Minibinder design against ribosomal protein eS24

Target, small ribosomal subunit protein eS24 from Candidatus Nanohaloarchaea: MEVQIKSVRENPLLNRRQVEIEVQHADEPTPSREDIKSRFAAEKTLNKDVIEVGTIDTGYGSNTSNTELKVYEDFEYSDNLEKTGQDQETSQVTEEHRNIVSGTITDAKDQIEDIDSPDYSALIQAEKEDKNRTTFIDWLEVQAK

Starting minibinder, 63 residues: SRRMRIRRLYRRLRYIRREFREDKAMPGYSAEDDAAYRQMIRKNKARIARNKRLLAIEEAAAQ

Folding the sequences together gives this model.
């Protein structure tokens, strides 16, 4: 059984990657969800518990199956793959982060509470570059854990 | 500022709605996913309404 990633959709709102895969299973029956999970986990050095396997769709008379994985931890994959969703590889401090930290600690906390997946590293860096308020940095570090 | 916060909330609502629409069309979309998106939208809309009310109060107080 061979597994090939066809696309990766980043989904920061649900804290996961949604991965479309093609499974090559010549001379074998359609693989089970557990078979796919175990193979993908081994290839990407992941715990099986962070992988959810969706419906397996096998083409009629085909040696291949398609399914979607929901993966809740990071893994390495080819840069040539089709990517969708929000790009998270740039944890750089943006104008948005600077705007959040520009006001009072109370206003900043309230704004951060409205963000489902805040980039706490960028927020910490933005605060260090602005007012550098120790209590706010401590609070951000607690949220990041 | 309050106005910037409202602007960010509208941008986030647009982002959540886009992801909701696209993800709903994907294989493996679940009832749990649907409920999570709908809750995110409700929470964001409530925060927009709250912030608009507070902005009006703050601007009136500054007159």
């Amino acid at each position: 059984m061979e597994v090939q990633i066809k696309s990766v959709r980043e989904n920061p709102l649900l804290n996961r990657r949604q991965v479309e895969i093609e499974v090559q299973h010549a001379d074998e029956p359609t693989p089970s969800r557990e078979d796919i999970k175990s193979r993908f986990a081994a290839e990407k050095t992941l715990n099986k518990d962070v992988i959810e396997v969706g419906t397996i769709d096998t083409g009629y008379g085909s040696n291949t199956s398609n399914t979607e994985l929901k993966v809740y931890e990071d893994f390495e994959y080819s840069d040539n793959l089709e990517k969708t969703g929000q790009d998270q590889e740039t944890s750089q401090v943006t104008e948005e982060h600077r705007n959040i930290v520009s006001g009072t600690i109370t206003d900043a906390k309230d704004q951060i509470e409205d963000i489902d997946s805040p980039d706490y590293s960028a927020l910490i860096q933005a605060e260090k570059e602005d007012k550098n308020r120790t209590t706010f940095i401590d609070w951000l570090e607690v949220q990041a854990k | 500022s309050r106005r910037m916060r409202i602007r960010r909330l509208y941008r986030r609502l647009r982002y959540i709605r886009r992801e909701f629409r696209e993800d709903k069309a994907m294989p493996g979309y679940s009832a749990e996913d649907d409920a999570a998106y709908r809750q995110m939208i409700r929470k964001n809309k409530a925060r927009i309404a709250r912030n608009k009310r507070l902005l009006a109060i703050e601007e009136a107080a500054a007159q």

The site centres on a target loop that carries L13 and L14, flanked by the polar strand residues R9, N11, R16, Q18 and K70. The starting binder covers the leucines mainly with Y15 and I16 from helix 1 and Y37 and M40 from helix 2, while its E19, E22, D23 and D33 pair with the target's basic side chains. All structures and outcomes here are computed, and none has been checked by experiment. Each design is made from the current lead, initially the starting binder, and mutations always refer to binder residues.

Design 1. R8->K changes a helix 1 arginine that forms a salt bridge with target E96 and a hydrogen bond with target Q111. Predicted affinity stays about level with the current lead, which is retained. K8 only grazes E96, but the pose shifts and binder R2 and R5 pair with target D110 and D107, which may offset the loss.

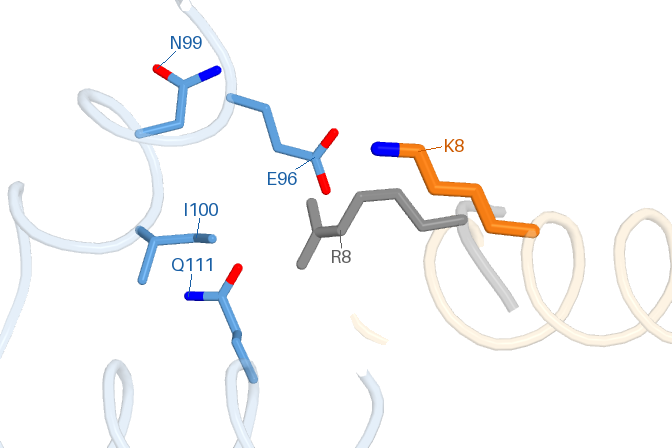
R8->K near target E96 and Q111, with the old side chain in gray, the new one in orange and target residues in blue. Throughout, dashed lines are the polar contacts of just the one model drawn; only those that persist from model to model count as bonds in the text.

Design 2. In Y15->R/D33->G/K43->Y/R50->Y, the old Y15 lies against target L13 and Q86, and D33 touches target L14 and pairs with target R16 and K70. K43 and R50, in helix 2, have no lasting contacts. Together the mutations severely impair predicted binding, and no reliable pose emerges. Losing the Y15 and D33 contacts is the likely cause, though neither mutation is isolated.

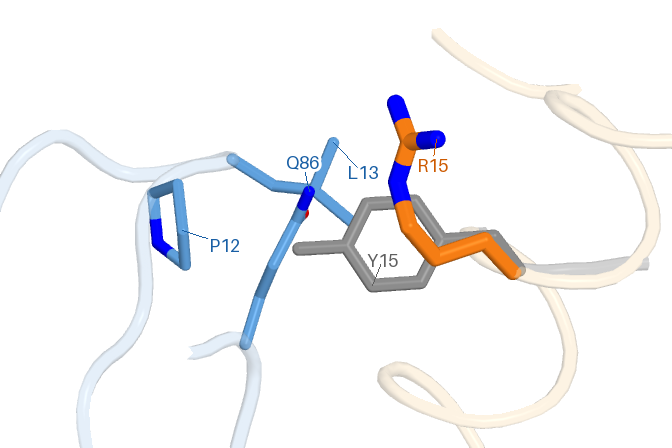
Y15->R, superimposed on the earlier pose, with target P12, L13 and Q86.

Design 3. R5->K/E19->M alters two helix 1 residues: R5 pairs with target D114, and E19 pairs with target R9 while touching target L13. Next to the current lead, this variant is predicted to bind better, and it becomes the lead. K5 has no stable partner, while M19 nestles among target R9, N11, L13 and G85. In the shifted pose, binder D23 pairs with R9 and binder M26 rests against it. Broader packing by methionine plausibly helps, although K5 may contribute.

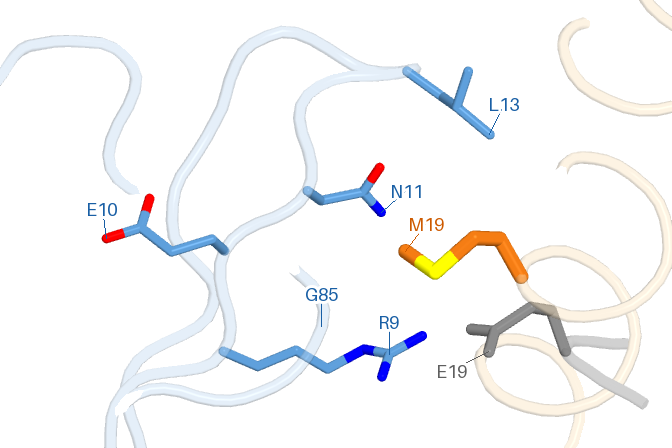
E19->M among target R9, N11, L13 and G85.

Design 4. P27->K replaces a proline in the loop between the helices that just brushes target E68. Predicted affinity rises, and the mutation is carried forward. K27 forms a salt bridge with target D57, and a shift in pose lets binder R11 pair with target D87. A long, positive side chain seems to suit this acidic edge of the site, and removing proline may also relax the loop.

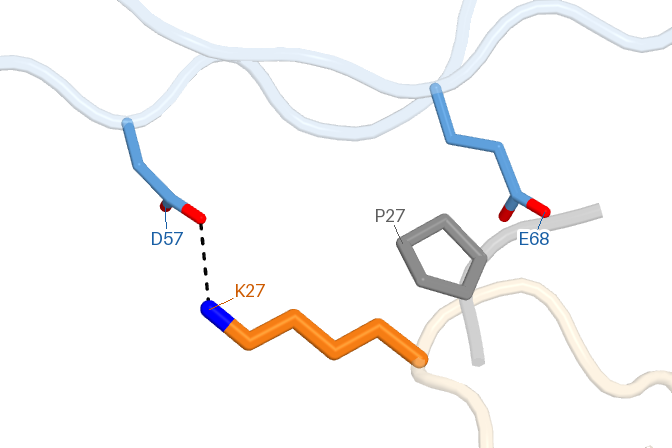
P27->K with target D57 and E68.

Design 5. In Y15->W/R18->M/M26->I/K27->E, the old Y15 contacts target P12, L13, Q86 and D87, and Y15 and R18 hydrogen-bond to the target backbone at G85 and Q86 respectively. In the loop, M26 touches target R9 and K27 pairs with target D57. The set impairs predicted binding and is dropped. I26 still touches R9 and W15 keeps some packing, but both backbone bonds disappear, as do the salt bridges to target D57 and D87. These polar losses probably share the blame.

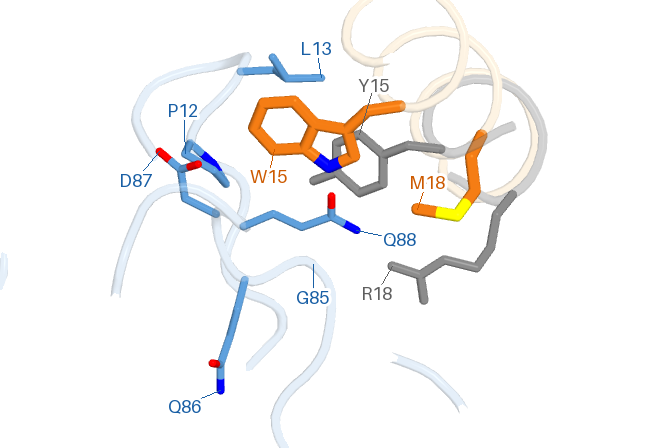
Y15->W/R18->M beside target P12, L13, G85, Q86 and D87.

Design 6. R14->A/Y29->F changes a helix 1 arginine that skims target S117 and a loop tyrosine with no regular partner. The variant is predicted to bind worse than the current lead. Neither new residue engages the target, yet the pose moves, and binder R11 and R18 lose their bonds to target D87 and Q86. Contacts at the mutated positions do not explain the result.

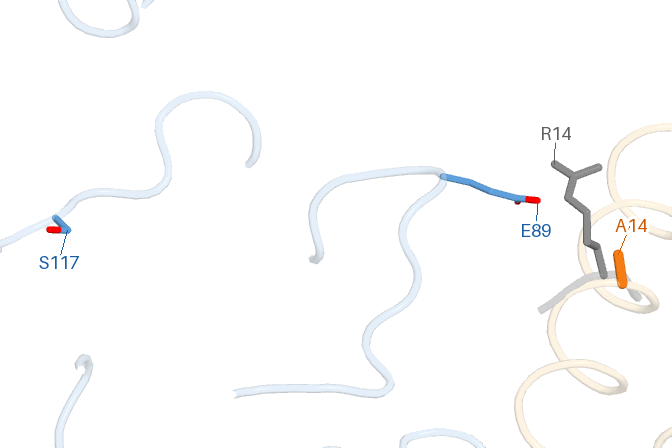
R14->A near target E89 and S117.

Design 7. R11->K/M26->W replaces the helix 1 partner of target D87 and the loop residue resting on target R9. Computed affinity is about level, so the lead stands. W26 lies against target Q18, E68 and K70 and hydrogen-bonds to target E20. K11 holds no contact, and binder Y15 and R18 lose their bonds to the target backbone. Gains in the loop may balance losses along the helix.

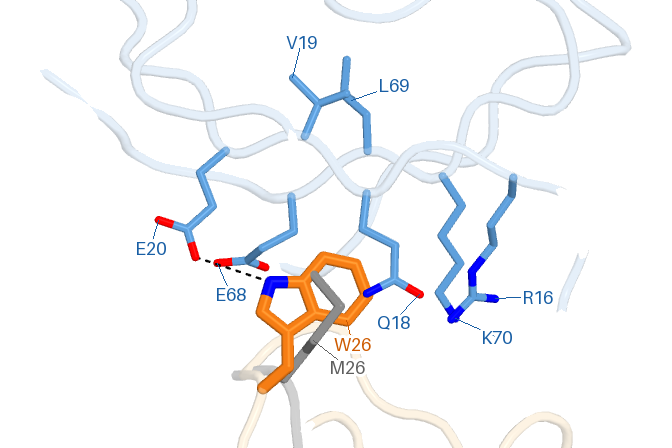
M26->W with target Q18, E20, E68 and K70.

Design 8. R17->Q removes a charge from a helix 1 position with no persistent target contact. The mutation has essentially no effect on predicted binding and is not kept. Q17 also stays clear of the target, which probably explains the tolerance.

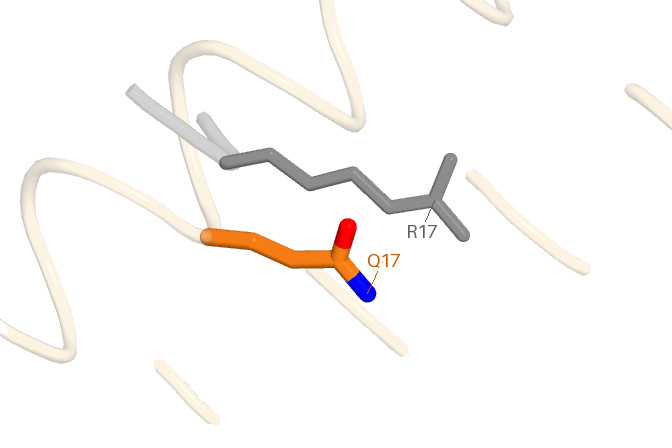
R17->Q, with no target residue near enough to draw.

Design 9. R7->M/R8->F/R18->Y/E22->M replaces four charged residues in helix 1. R7 grazes target Y120, R8 now has no stable partner, R18 bonds to the backbone of target Q86, and E22 pairs with target R9. The variant is predicted to bind far worse than the current lead. M7 and F8 find no partners, and Y18 and M22 keep only glancing contacts. Binder R11 and Y15 also lose their bonds to target D87 and G85. The likely problem is that polar interactions are surrendered with little packing in return.

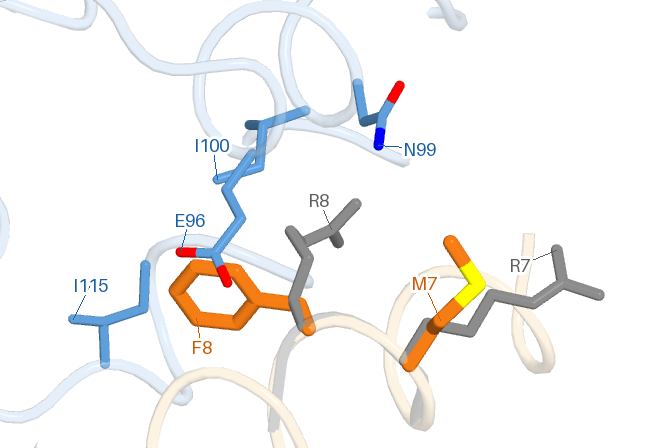
R7->M/R8->F near target E96, N99, I100 and I115, with the old binder superimposed on the new pose.

Design 10. In R8->Y/A31->P/M40->I/R50->K, the first position lies in helix 1 and the rest in helix 2; only M40 has a steady contact, with target L13. Predicted affinity rises, and all four mutations enter the lead. Y8 lies against A144 and K145 at the target's C terminus, I40 keeps the L13 contact, and binder Y37 now reaches L13 too. The added aromatic contact and a closer fit around the leucine are both plausible causes, but they cannot be separated.

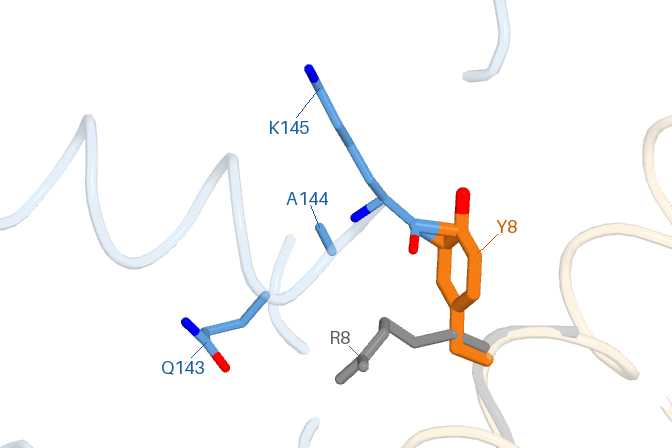
R8->Y beside target Q143, A144 and K145, with the old binder placed on the new pose.

Design 11. R11->Y/G28->E changes an arginine now paired with target D87 and E89, and a loop glycine whose backbone bonds to target K70. The pair leaves predicted binding about the same and is not adopted. Y11 only brushes the target, but binder R12 takes over D87. E28 keeps the K70 bond, touches target G54 and E68, and hydrogen-bonds to target T55. These new contacts may compensate for the missing arginine.

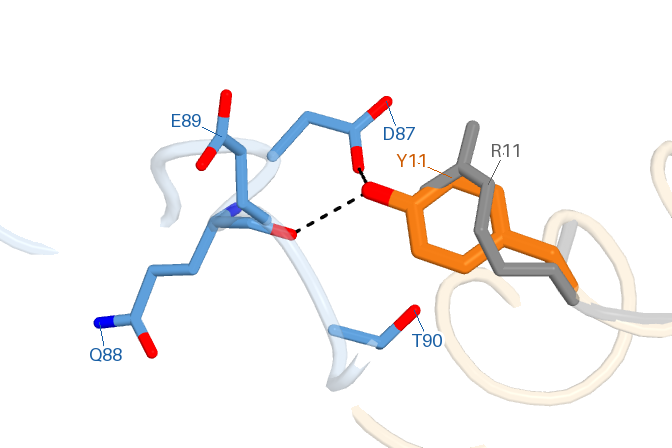
R11->Y near target D87, E89 and T90, with the old binder overlaid on the new pose.

Design 12. D23->H replaces the helix 1 aspartate that pairs with target R9 and hydrogen-bonds to target N11 and Q18. Next to the current lead, modelled binding is far worse. H23 still hydrogen-bonds to R9 and N11, but the salt bridge and the Q18 bond are gone, and the altered pose costs binder Y8 and R11 some contacts. This spot appears to need a compact, negatively charged side chain.

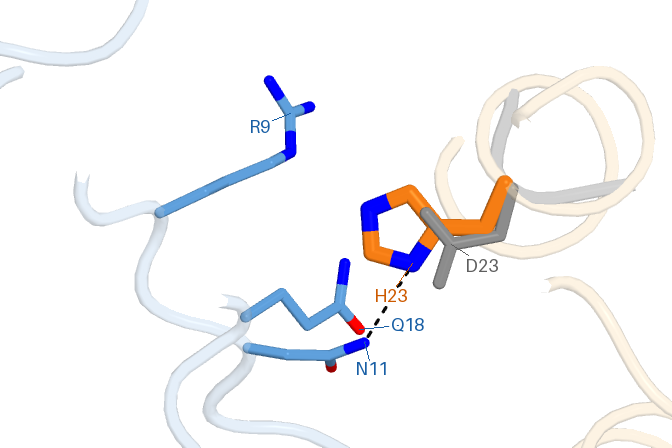
D23->H with target R9, N11 and Q18, the old binder being aligned to the new pose.

Design 13. Y15->K/E22->P/G28->T/Y37->N spans the interface. Y15 sits between the target's L13 and Q86 loops, E22 pairs with target R9, the G28 backbone bonds to target K70, and Y37 contacts target N11, L13 and L14. The combination greatly impairs predicted binding, and the binder cannot be placed with confidence. Removing two aromatic rings and putting proline into a helix could each be damaging.

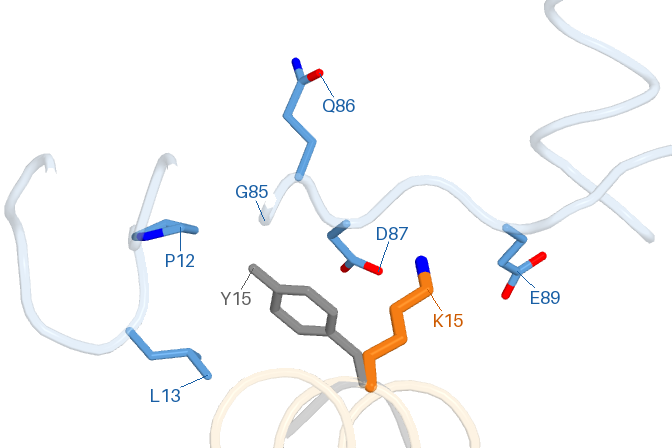
Y15->K, overlaid on the earlier pose, with target P12, L13, G85, Q86 and D87.

Design 14. M4->F/S30->G alters a helix 1 residue resting on target P118 and a loop serine in marginal contact with target K70. The variant is expected to bind far worse than the current lead. F4 sits instead against target S102, G103 and D107, and G30 has no partner. Binder Y8 loses target A144, and binder R11 loses target D87. The ring may draw the helix out of position, or glycine may loosen the loop.

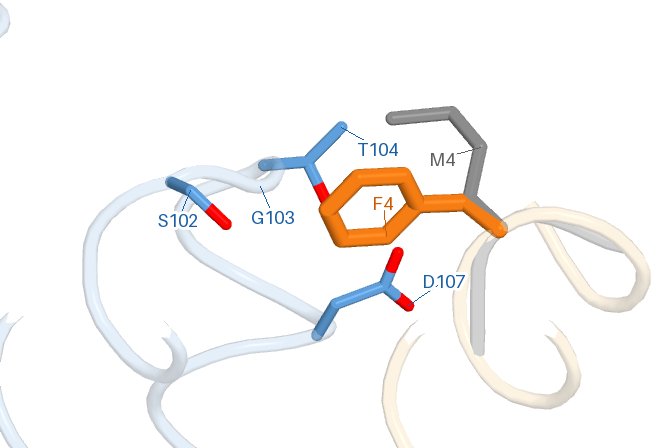
M4->F beside target S102, G103 and D107, with the old binder superimposed on the new pose.

Design 15. D23->P changes the aspartate that links target R9, N11 and Q18. Predicted affinity falls steeply, and no dependable pose is found. Proline offers neither the charge nor the side-chain hydrogen bonds, and it may also distort helix 1. As with histidine, the result points to a need for the carboxylate.

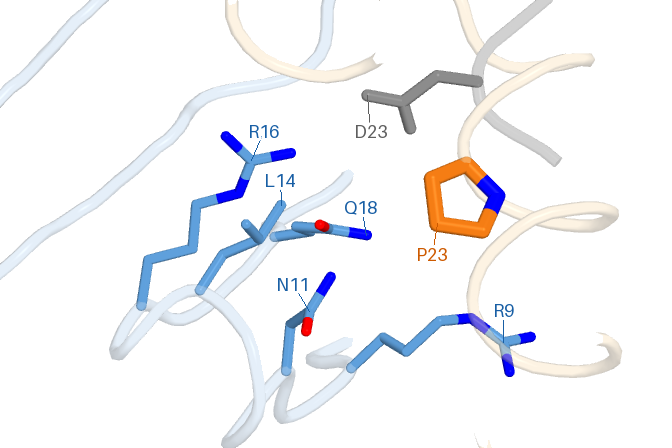
D23->P with target R9, N11, R16 and Q18.

Design 16. Y15->F removes the hydroxyl from the tyrosine that contacts target P12, L13, Q86 and D87 and bonds to the backbone of target G85. The mutation impairs predicted binding. F15 keeps only P12 and L13, and in the shifted pose binder Y8, R11 and R18 lose interactions with target A144, D87 and Q86 respectively. The hydroxyl probably helps hold the target's G85 loop against helix 1, consistent with tryptophan also losing that bond.

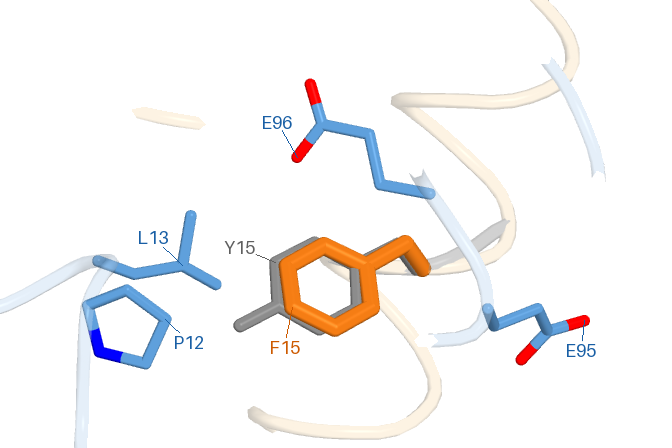
Y15->F near target P12 and L13, with the old binder placed on the new pose.

Design 17. I16->D/Y37->N replaces a residue from each helix that contacts target L13; Y37 also touches target L14 and bonds to target N11. Next to the current lead, the variant is predicted to bind far worse, with no trustworthy pose. Short polar side chains presumably cover the leucines poorly, and burying a charge beside L13 would be costly.

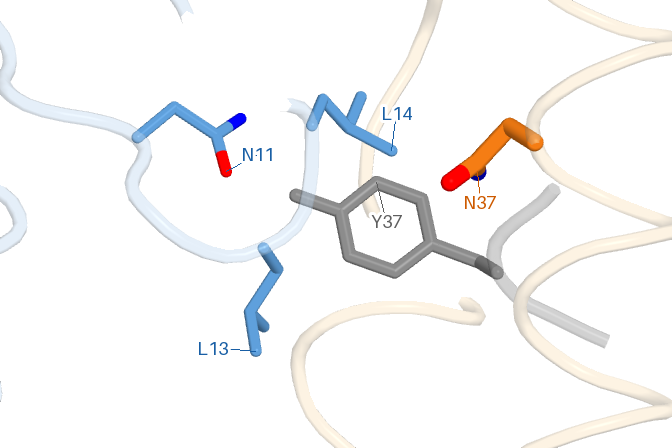
Y37->N, superimposed on the earlier pose, with target N11, L13 and L14.

Design 18. I16->M/I40->L exchanges two isoleucines that lie against target L13. Predicted affinity stays about level, and the lead is unchanged. Both new residues still contact L13. Binder R12 gains a salt bridge with target D87, while binder Y8 and Y37 lose target A144 and L13 respectively. Hydrophobic character seems to matter more than exact shape at the two mutated positions.

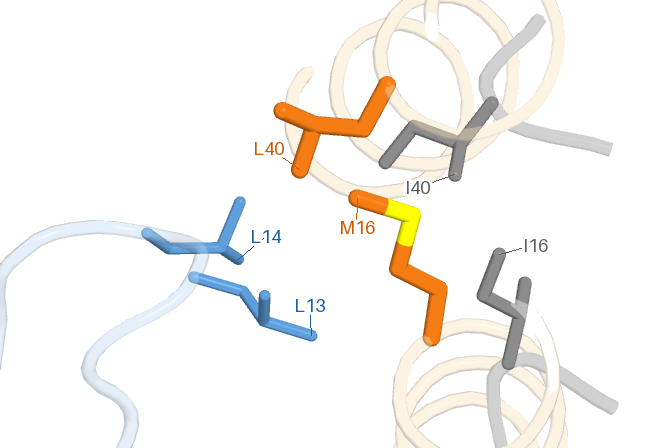
I16->M/I40->L with target L13 and L14.

The best overall is design 10, which differs from the start by R5->K/R8->Y/E19->M/P27->K/A31->P/M40->I/R50->K. Its interface is confidently modelled, and it is predicted to bind far better than the starting binder.

Final sequence: SRRMKIRYLYRRLRYIRRMFREDKAMKGYSPEDDAAYRQIIRKNKARIAKNKRLLAIEEAAAQ

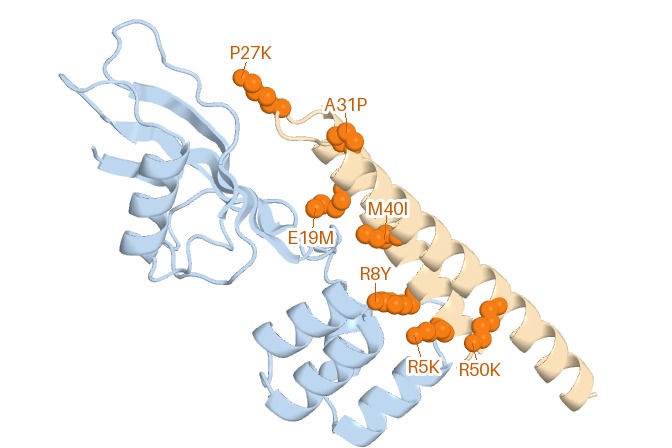
The final complex, with the target in pale blue, the binder in pale orange and side chains that differ from the start as orange spheres.

The predictions favor a binder that surrounds target L13 and L14 with nonpolar surface and satisfies the polar groups around them. That means aliphatic residues at binder positions 16 and 40, with some freedom of shape, tyrosine at 37, and probably methionine at 19. Single mutations give the clearest support to three binder residues: Y15, which bonds to the backbone of target G85; D23, which engages target R9, N11 and Q18; and K27, which reaches target D57.

Combined mutations suggest, less firmly, keeping acids at binder positions 22 and 33 opposite target R9, R16 and K70, arginine at 18, methionine at 4 and tyrosine at 8. Binder R11 suits target D87 and E89 but appears replaceable when other contacts compensate, and position 17 accepts glutamine. The predictions argue against histidine or proline at 23, losing the hydroxyl at 15, short polar residues in place of those covering target L13, and trading salt bridges or hydrogen bonds for hydrophobic groups that have nothing to rest against.